The target is a bacterial heavy-metal-associated domain-containing protein.

Target sequence: MKKNLLILILFFSSVFSQDSNLEVEKDQLVVEVSGMVCAMCAFGIQEGLSELSFLNEKAYKDDGINIDLDTQMIYIPIDLSKKIDEWEAIQIINDAGYDTVAIYTNFDGNKIEKKTIPKLVG

Starting nanobody, numbered sequentially along the chain: QVQLQESGGGLVQAGGSLRLSCAASGSIDSTYFIGWYRQAPGKQRELVAVIDEGDTNYADSVKGRFTISRDNAKNTVYLQMDSLRPEDTAVYYCNAQRLTPNNKRYWGQGTQVTVSS

The structures and effects described here are all computed predictions, not measurements.

## Tyrosine at position 99

Think of tyrosine in place of the binder's CDR3 residue Leu99 as neutral for predicted binding. Leucine rests against the target's Ala39, Ile67 and Leu69, whereas tyrosine meets Ala42, Phe43 and Ile67 and hydrogen-bonds to Gln46. The binder's Phe33 and Tyr37 gain contacts, but its Thr100 loses a backbone hydrogen bond to the target's Ile67, so gains and losses may cancel. The starting design remains the baseline.

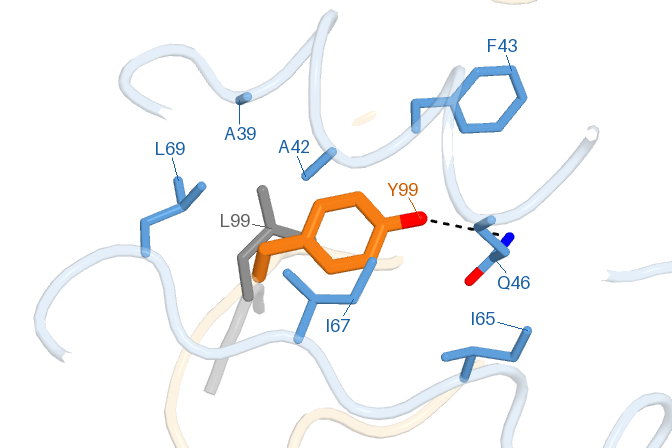
Tyrosine (orange) in place of Leu99 (gray), with target residues including Ala42, Phe43, Gln46 and Ile67 in blue. Dashes in these pictures mark polar contacts in a single prediction; the description keeps to bonds found in a majority of the models.

## Lysine at position 103

With lysine in place of Asn103 in CDR3, predicted affinity falls. Asparagine only grazes the target's Asn66, and the candidate cannot be positioned reliably, leaving the loss unexplained.

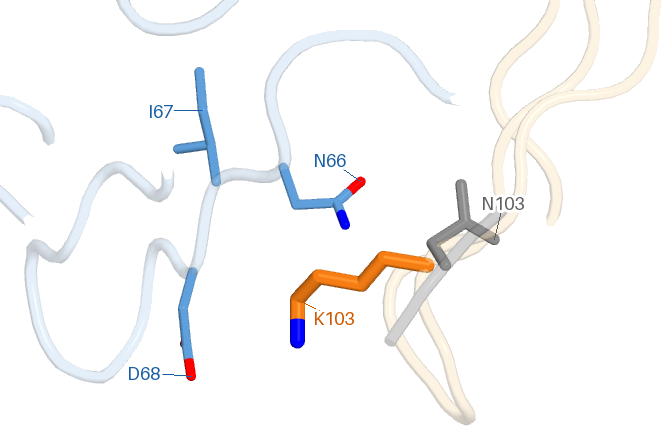
Lysine in place of Asn103, overlaid on the baseline near target Asn66, Ile67 and Asp68.

## Glutamate at position 104

Against the baseline, glutamate in place of CDR3's Lys104 is expected to bind worse. The lysine has no consistent target contact, and the candidate's placement is uncertain. Reversing the charge near the target's Asp62 and Asp63 may introduce repulsion.

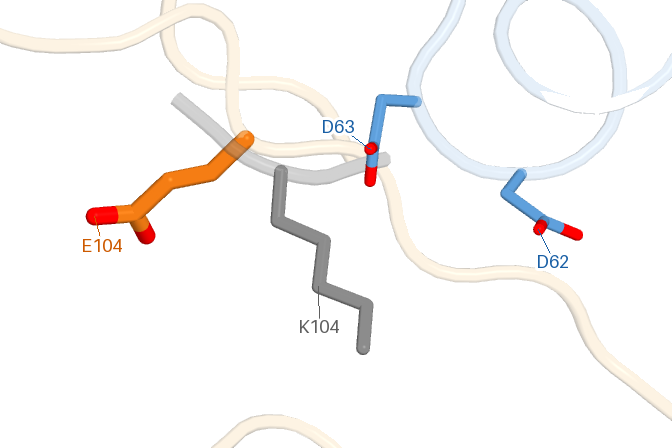
Glutamate in place of Lys104, overlaid on the baseline near target Asp62 and Asp63.

## Arginine at position 99

Arginine in place of Leu99 appears to impair predicted binding. No dependable complex emerges, but the target's Ala39, Ile67 and Leu69, which surround the leucine, are nonpolar and probably accommodate a charge poorly.

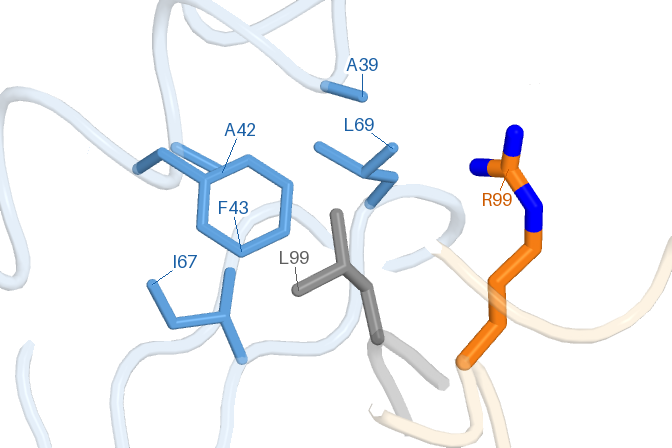
Arginine in place of Leu99, overlaid on the baseline among target Ala39, Ile67 and Leu69.

## Aspartate at position 99

Aspartate in place of Leu99 probably weakens binding, according to the model. Its placement is also unresolved. Since both charges fare badly, the likely cost is stripping water from a charged group in a hydrophobic patch.

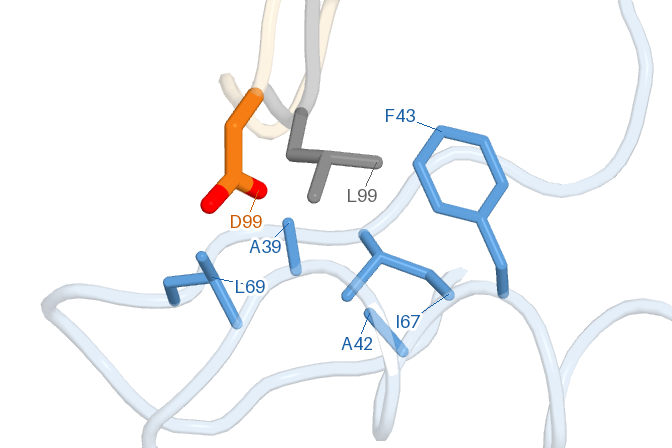
Aspartate in place of Leu99, overlaid on the baseline among target Ala39, Ile67 and Leu69.

## Valine at position 101

Valine in place of CDR3's Pro101 counts as a neutral substitution for predicted binding. Both lie against the target's Asp68 and Tyr75, although a backbone hydrogen bond to Asn66 disappears. Proline's rigid ring seems dispensable, but the baseline is unchanged.

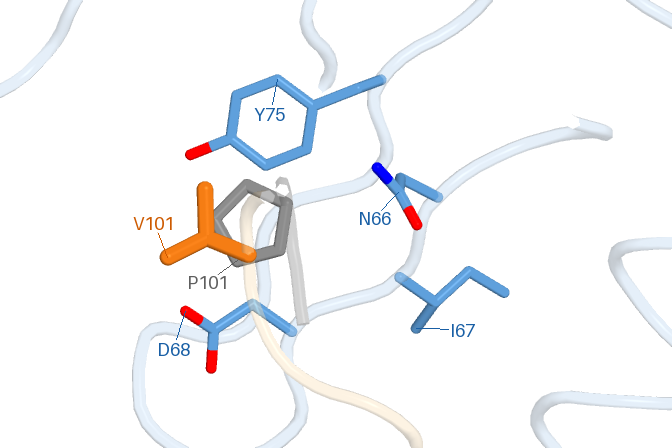
Valine in place of Pro101, beside target Asn66, Asp68 and Tyr75.

## Positions 103 and 105

With arginine in place of Asn103 and lysine in place of Arg105, both in CDR3, computed affinity drops. Originally Asn103 brushes the target's Asn66 and Arg105 leans on Asp63. The candidate has no reliable arrangement, and either substitution could be responsible.

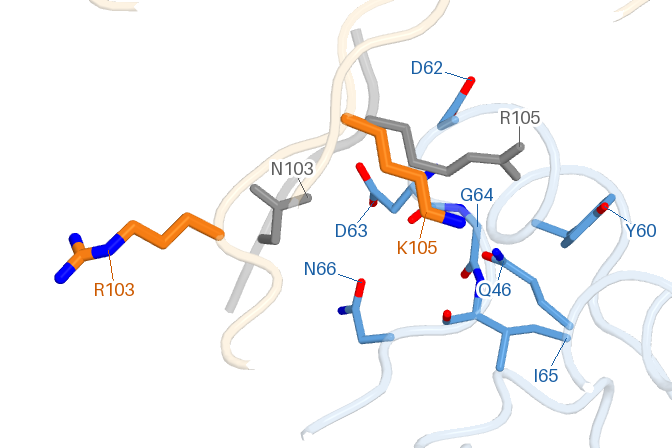
Arginine in place of Asn103 and lysine in place of Arg105, overlaid on the baseline near target Asp63 and Asn66.

## Aspartate at position 103

Relative to the baseline, aspartate in place of Asn103 is predicted to bind less well, with no trustworthy placement. Aspartate keeps asparagine's shape but exchanges a hydrogen-bond donor for a charge. As lysine also does worse, a neutral amide may suit this spot by the target's Asn66.

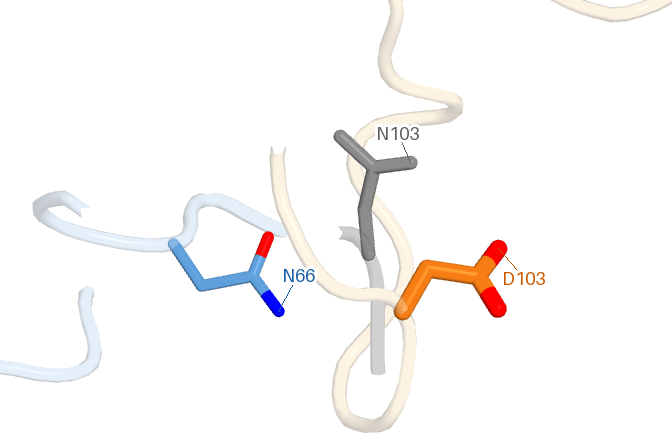
Aspartate in place of Asn103, near target Asn66.

## Lysine at position 100

Lysine in place of CDR3's Thr100 appears to leave modelled binding unchanged and is not retained. The hydrogen bond to the target's Ile67 joins the two backbones and survives, which may explain the tolerance, even though the binder's Leu99 and Pro101 each lose some packing.

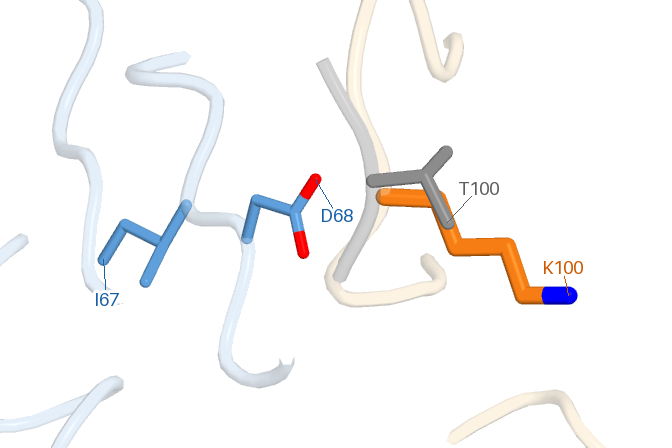
Lysine in place of Thr100, beside target Ile67 and Asp68.

## Positions 99 and 105

Threonine in place of Leu99, with lysine in place of Arg105, probably lowers predicted affinity. The candidate's position is uncertain. Threonine offers the target's Ile67 and Leu69 less nonpolar surface, and lysine lacks the broad guanidinium group that arginine can present to Asp63, but their effects cannot be separated.

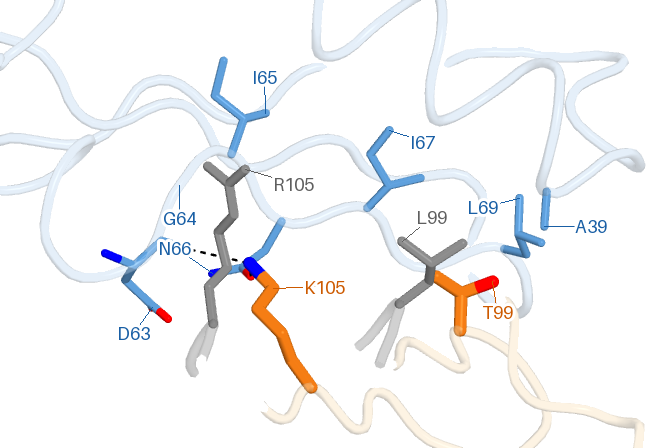
Threonine in place of Leu99 and lysine in place of Arg105, near target Asp63, Ile67 and Leu69.

## Leucine at position 33

Think of leucine in place of CDR1's Phe33 as a downgrade to predicted binding. The ring covers Ala39 and Phe43 on the target's helix, and without it no convincing complex forms in the model. Leucine may be too small, or lack the aromatic face that suits Phe43.

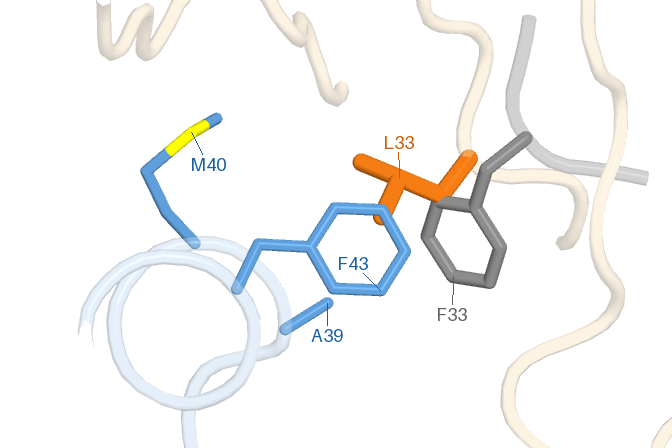
Leucine in place of Phe33, beside target Ala39, Met40 and Phe43.

## Isoleucine at position 99

With isoleucine in place of Leu99, predicted affinity rises sharply, and this candidate becomes the baseline. The side chain keeps the target's Ile67 while trading Ala39 and Leu69 for Ala42 and Phe43. The binder's Phe33 now reaches Met40 and its framework Tyr37 hydrogen-bonds to Glu47, although Pro101 leaves the target's Tyr75.

Tyrosine at 99 produces similar gains without a net benefit, but it forfeits the backbone bond between binder Thr100 and target Ile67, which isoleucine preserves. A compact, branched hydrophobic residue may therefore engage the helix without displacing the loop from the strand.

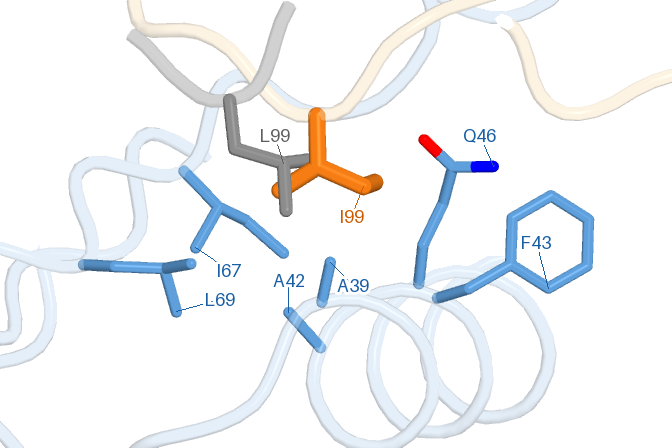
Isoleucine in place of Leu99, among target Ala39, Ala42, Phe43, Ile67 and Leu69.

## Glutamate at position 104, with Ile99

Against the new baseline, glutamate in place of Lys104 is expected to bind far worse. Lysine now skims the target's Asp62 and Asp63, while the candidate again cannot be placed with confidence. Repulsion between carboxylates remains a plausible cause.

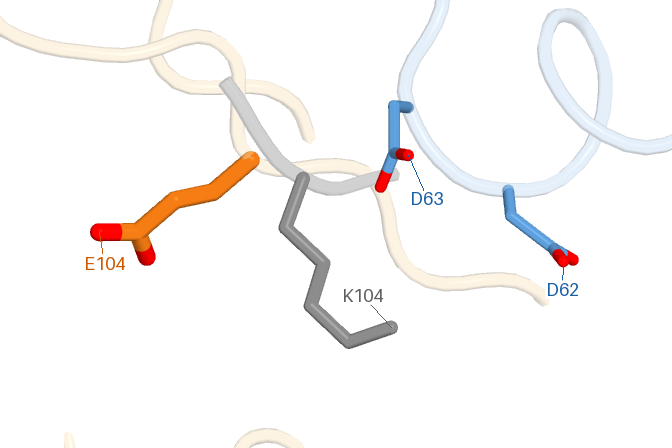
Glutamate in place of Lys104, overlaid on the baseline beside target Asp62 and Asp63.

## Threonine at position 105

Threonine in place of Arg105 appears to impair predicted binding severely. In this baseline, arginine forms a salt bridge with the target's Glu47, hydrogen-bonds to the backbone of Tyr60 and lies along Tyr60, Asp62, Asp63 and Gly64. Its own backbone also bonds to that of Asp62. The candidate has no dependable placement, and short, uncharged threonine presumably cannot reproduce this network.

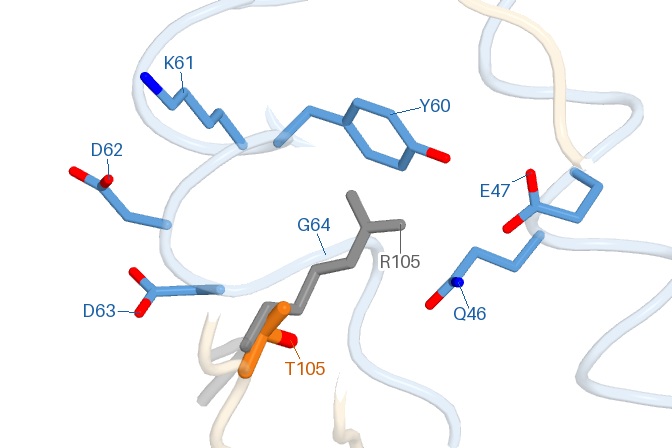
Threonine in place of Arg105, overlaid on the baseline near target Glu47, Tyr60, Asp62 and Asp63.

## Positions 52 and 101

Leucine in place of CDR2's Asp52, together with arginine in place of Pro101, probably improves binding in the model, and both are carried forward. Aspartate just reaches the target's Met40, and leucine lightly touches Ala39 as well. Arginine lies against the target's Tyr75, replacing proline's contacts with Asn66 and Asp68. The binder's Ile99 gains the target's Gln46, while its Gln97 loses Phe43. Removing a charge beside nonpolar residues and adding a positive one near an acidic surface could both help, but neither is tested alone.

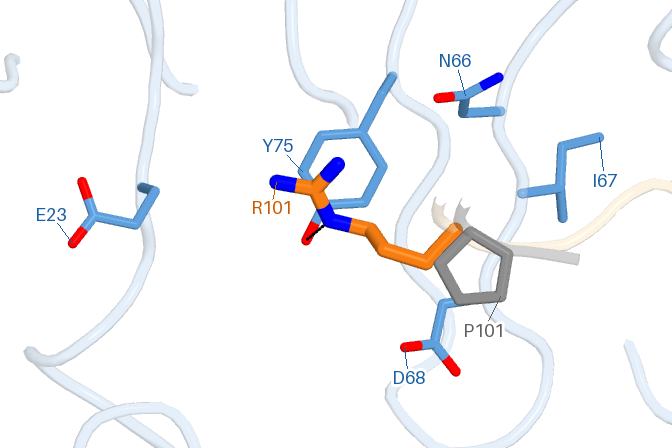
Arginine in place of Pro101, near target Glu23, Asn66, Asp68 and Tyr75.

## Leucine at position 104

Leucine in place of Lys104 amounts to a step down in predicted binding. Both touch the target's Asp62 and Asp63 only faintly. The binder's Gln97 regains Phe43, but its Ile99 loses Gln46 and its Thr100 loses the backbone bond to Ile67. Since a neutral residue also does worse, the positive charge itself seems useful.

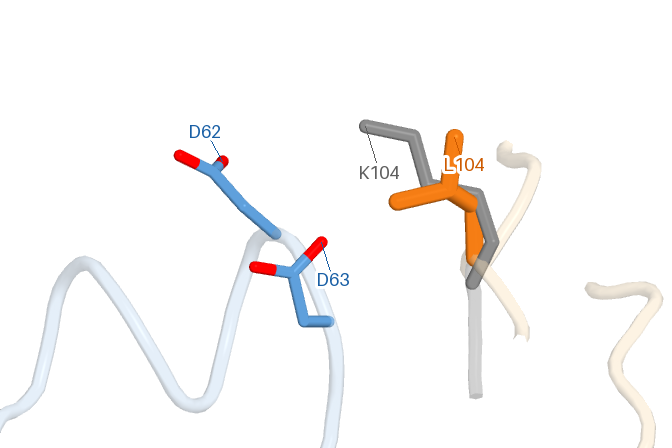
Leucine in place of Lys104, beside target Asp62 and Asp63.

## Phenylalanine at position 102

With phenylalanine in place of CDR3's Asn102, computed affinity increases, giving a new baseline. Either residue makes only glancing contact with the target's Asn66, so the contacts do not explain the gain.

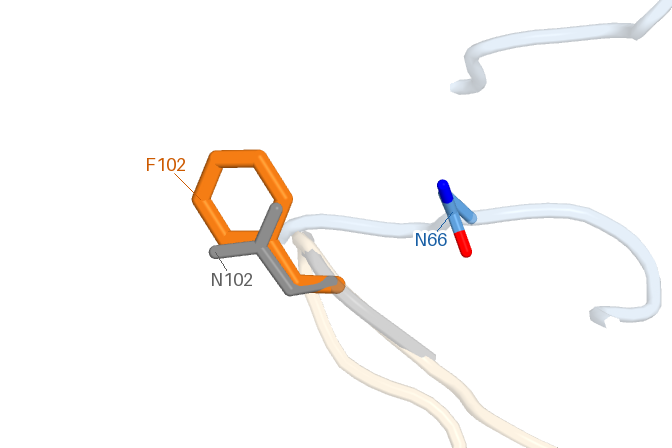
Phenylalanine in place of Asn102, near target Asn66.

## Positions 57 and 104

Compared with the baseline, valine in place of CDR2's Asn57 plus glutamate in place of Lys104 is predicted to bind much worse. Valine sits more firmly on the target's Met40, but the binder's Val50 loses that contact. Glutamate has no stable partner, and the binder's Arg105 loses its Glu47 salt bridge and Tyr60 packing, although its Asn103 gains contacts with Ile65 and Asn66. Glutamate is the likelier cause, given its effect alone; valine's contribution is unknown.

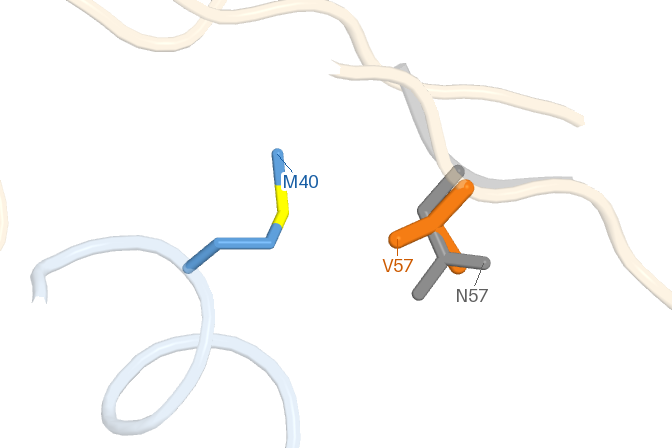
Valine in place of Asn57, beside target Met40.

## Glutamate at position 55

Glutamate in place of CDR2's Asp55 appears to make no difference to predicted binding and is not adopted. Both carry the same charge and only skirt the target's Met40.

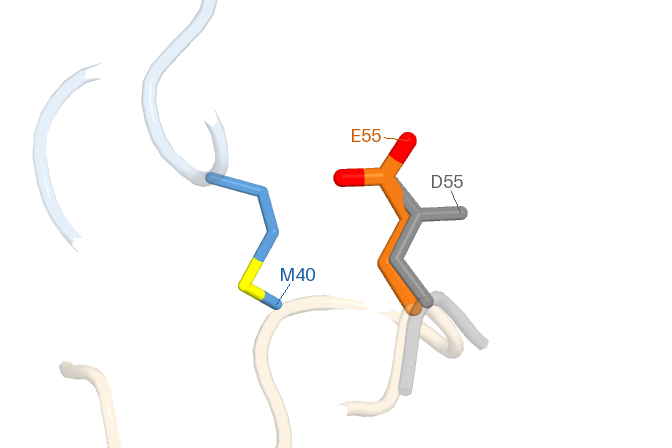
Glutamate in place of Asp55, near target Met40.

## What the predictions favor

The best design carries Leu52, Ile99, Arg101 and Phe102. It is predicted to bind far better than the starting nanobody, with moderate confidence in the modelled interface.

Final sequence: QVQLQESGGGLVQAGGSLRLSCAASGSIDSTYFIGWYRQAPGKQRELVAVILEGDTNYADSVKGRFTISRDNAKNTVYLQMDSLRPEDTAVYYCNAQRITRFNKRYWGQGTQVTVSS

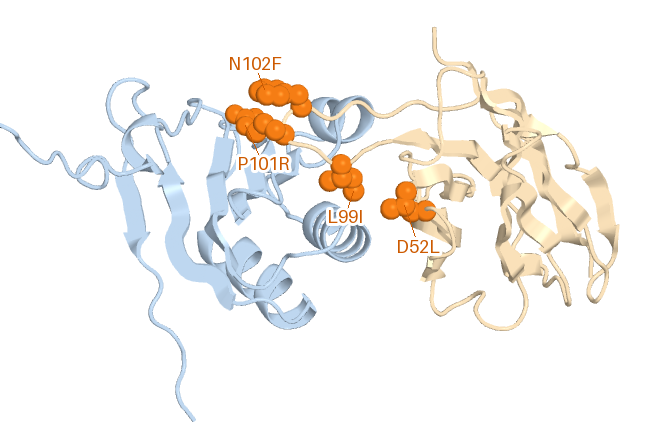
The final complex, with the target in pale blue, the binder in pale orange and the substituted side chains as orange spheres.

The predictions favor nonpolar cover for the target's Ala39, Met40, Ala42 and Phe43, supplied by the binder's Phe33, Leu47, Val50 and Ile99. Position 33 prefers its aromatic ring to leucine, and position 99 does best with isoleucine, which spans the helix and the strand residue Ile67. That strand is held largely through backbone hydrogen bonds from binder positions 100 and 101, where side chains can vary more freely.

The target's acidic Glu47, Asp62 and Asp63 favor a long, positive arginine at binder position 105 and lysine at 104, with the binder's Tyr37 also bonding to Glu47. The predictions argue against a charge at 99 or 103, a short neutral residue at 105, and losing the positive charge at 104, especially by reversing it.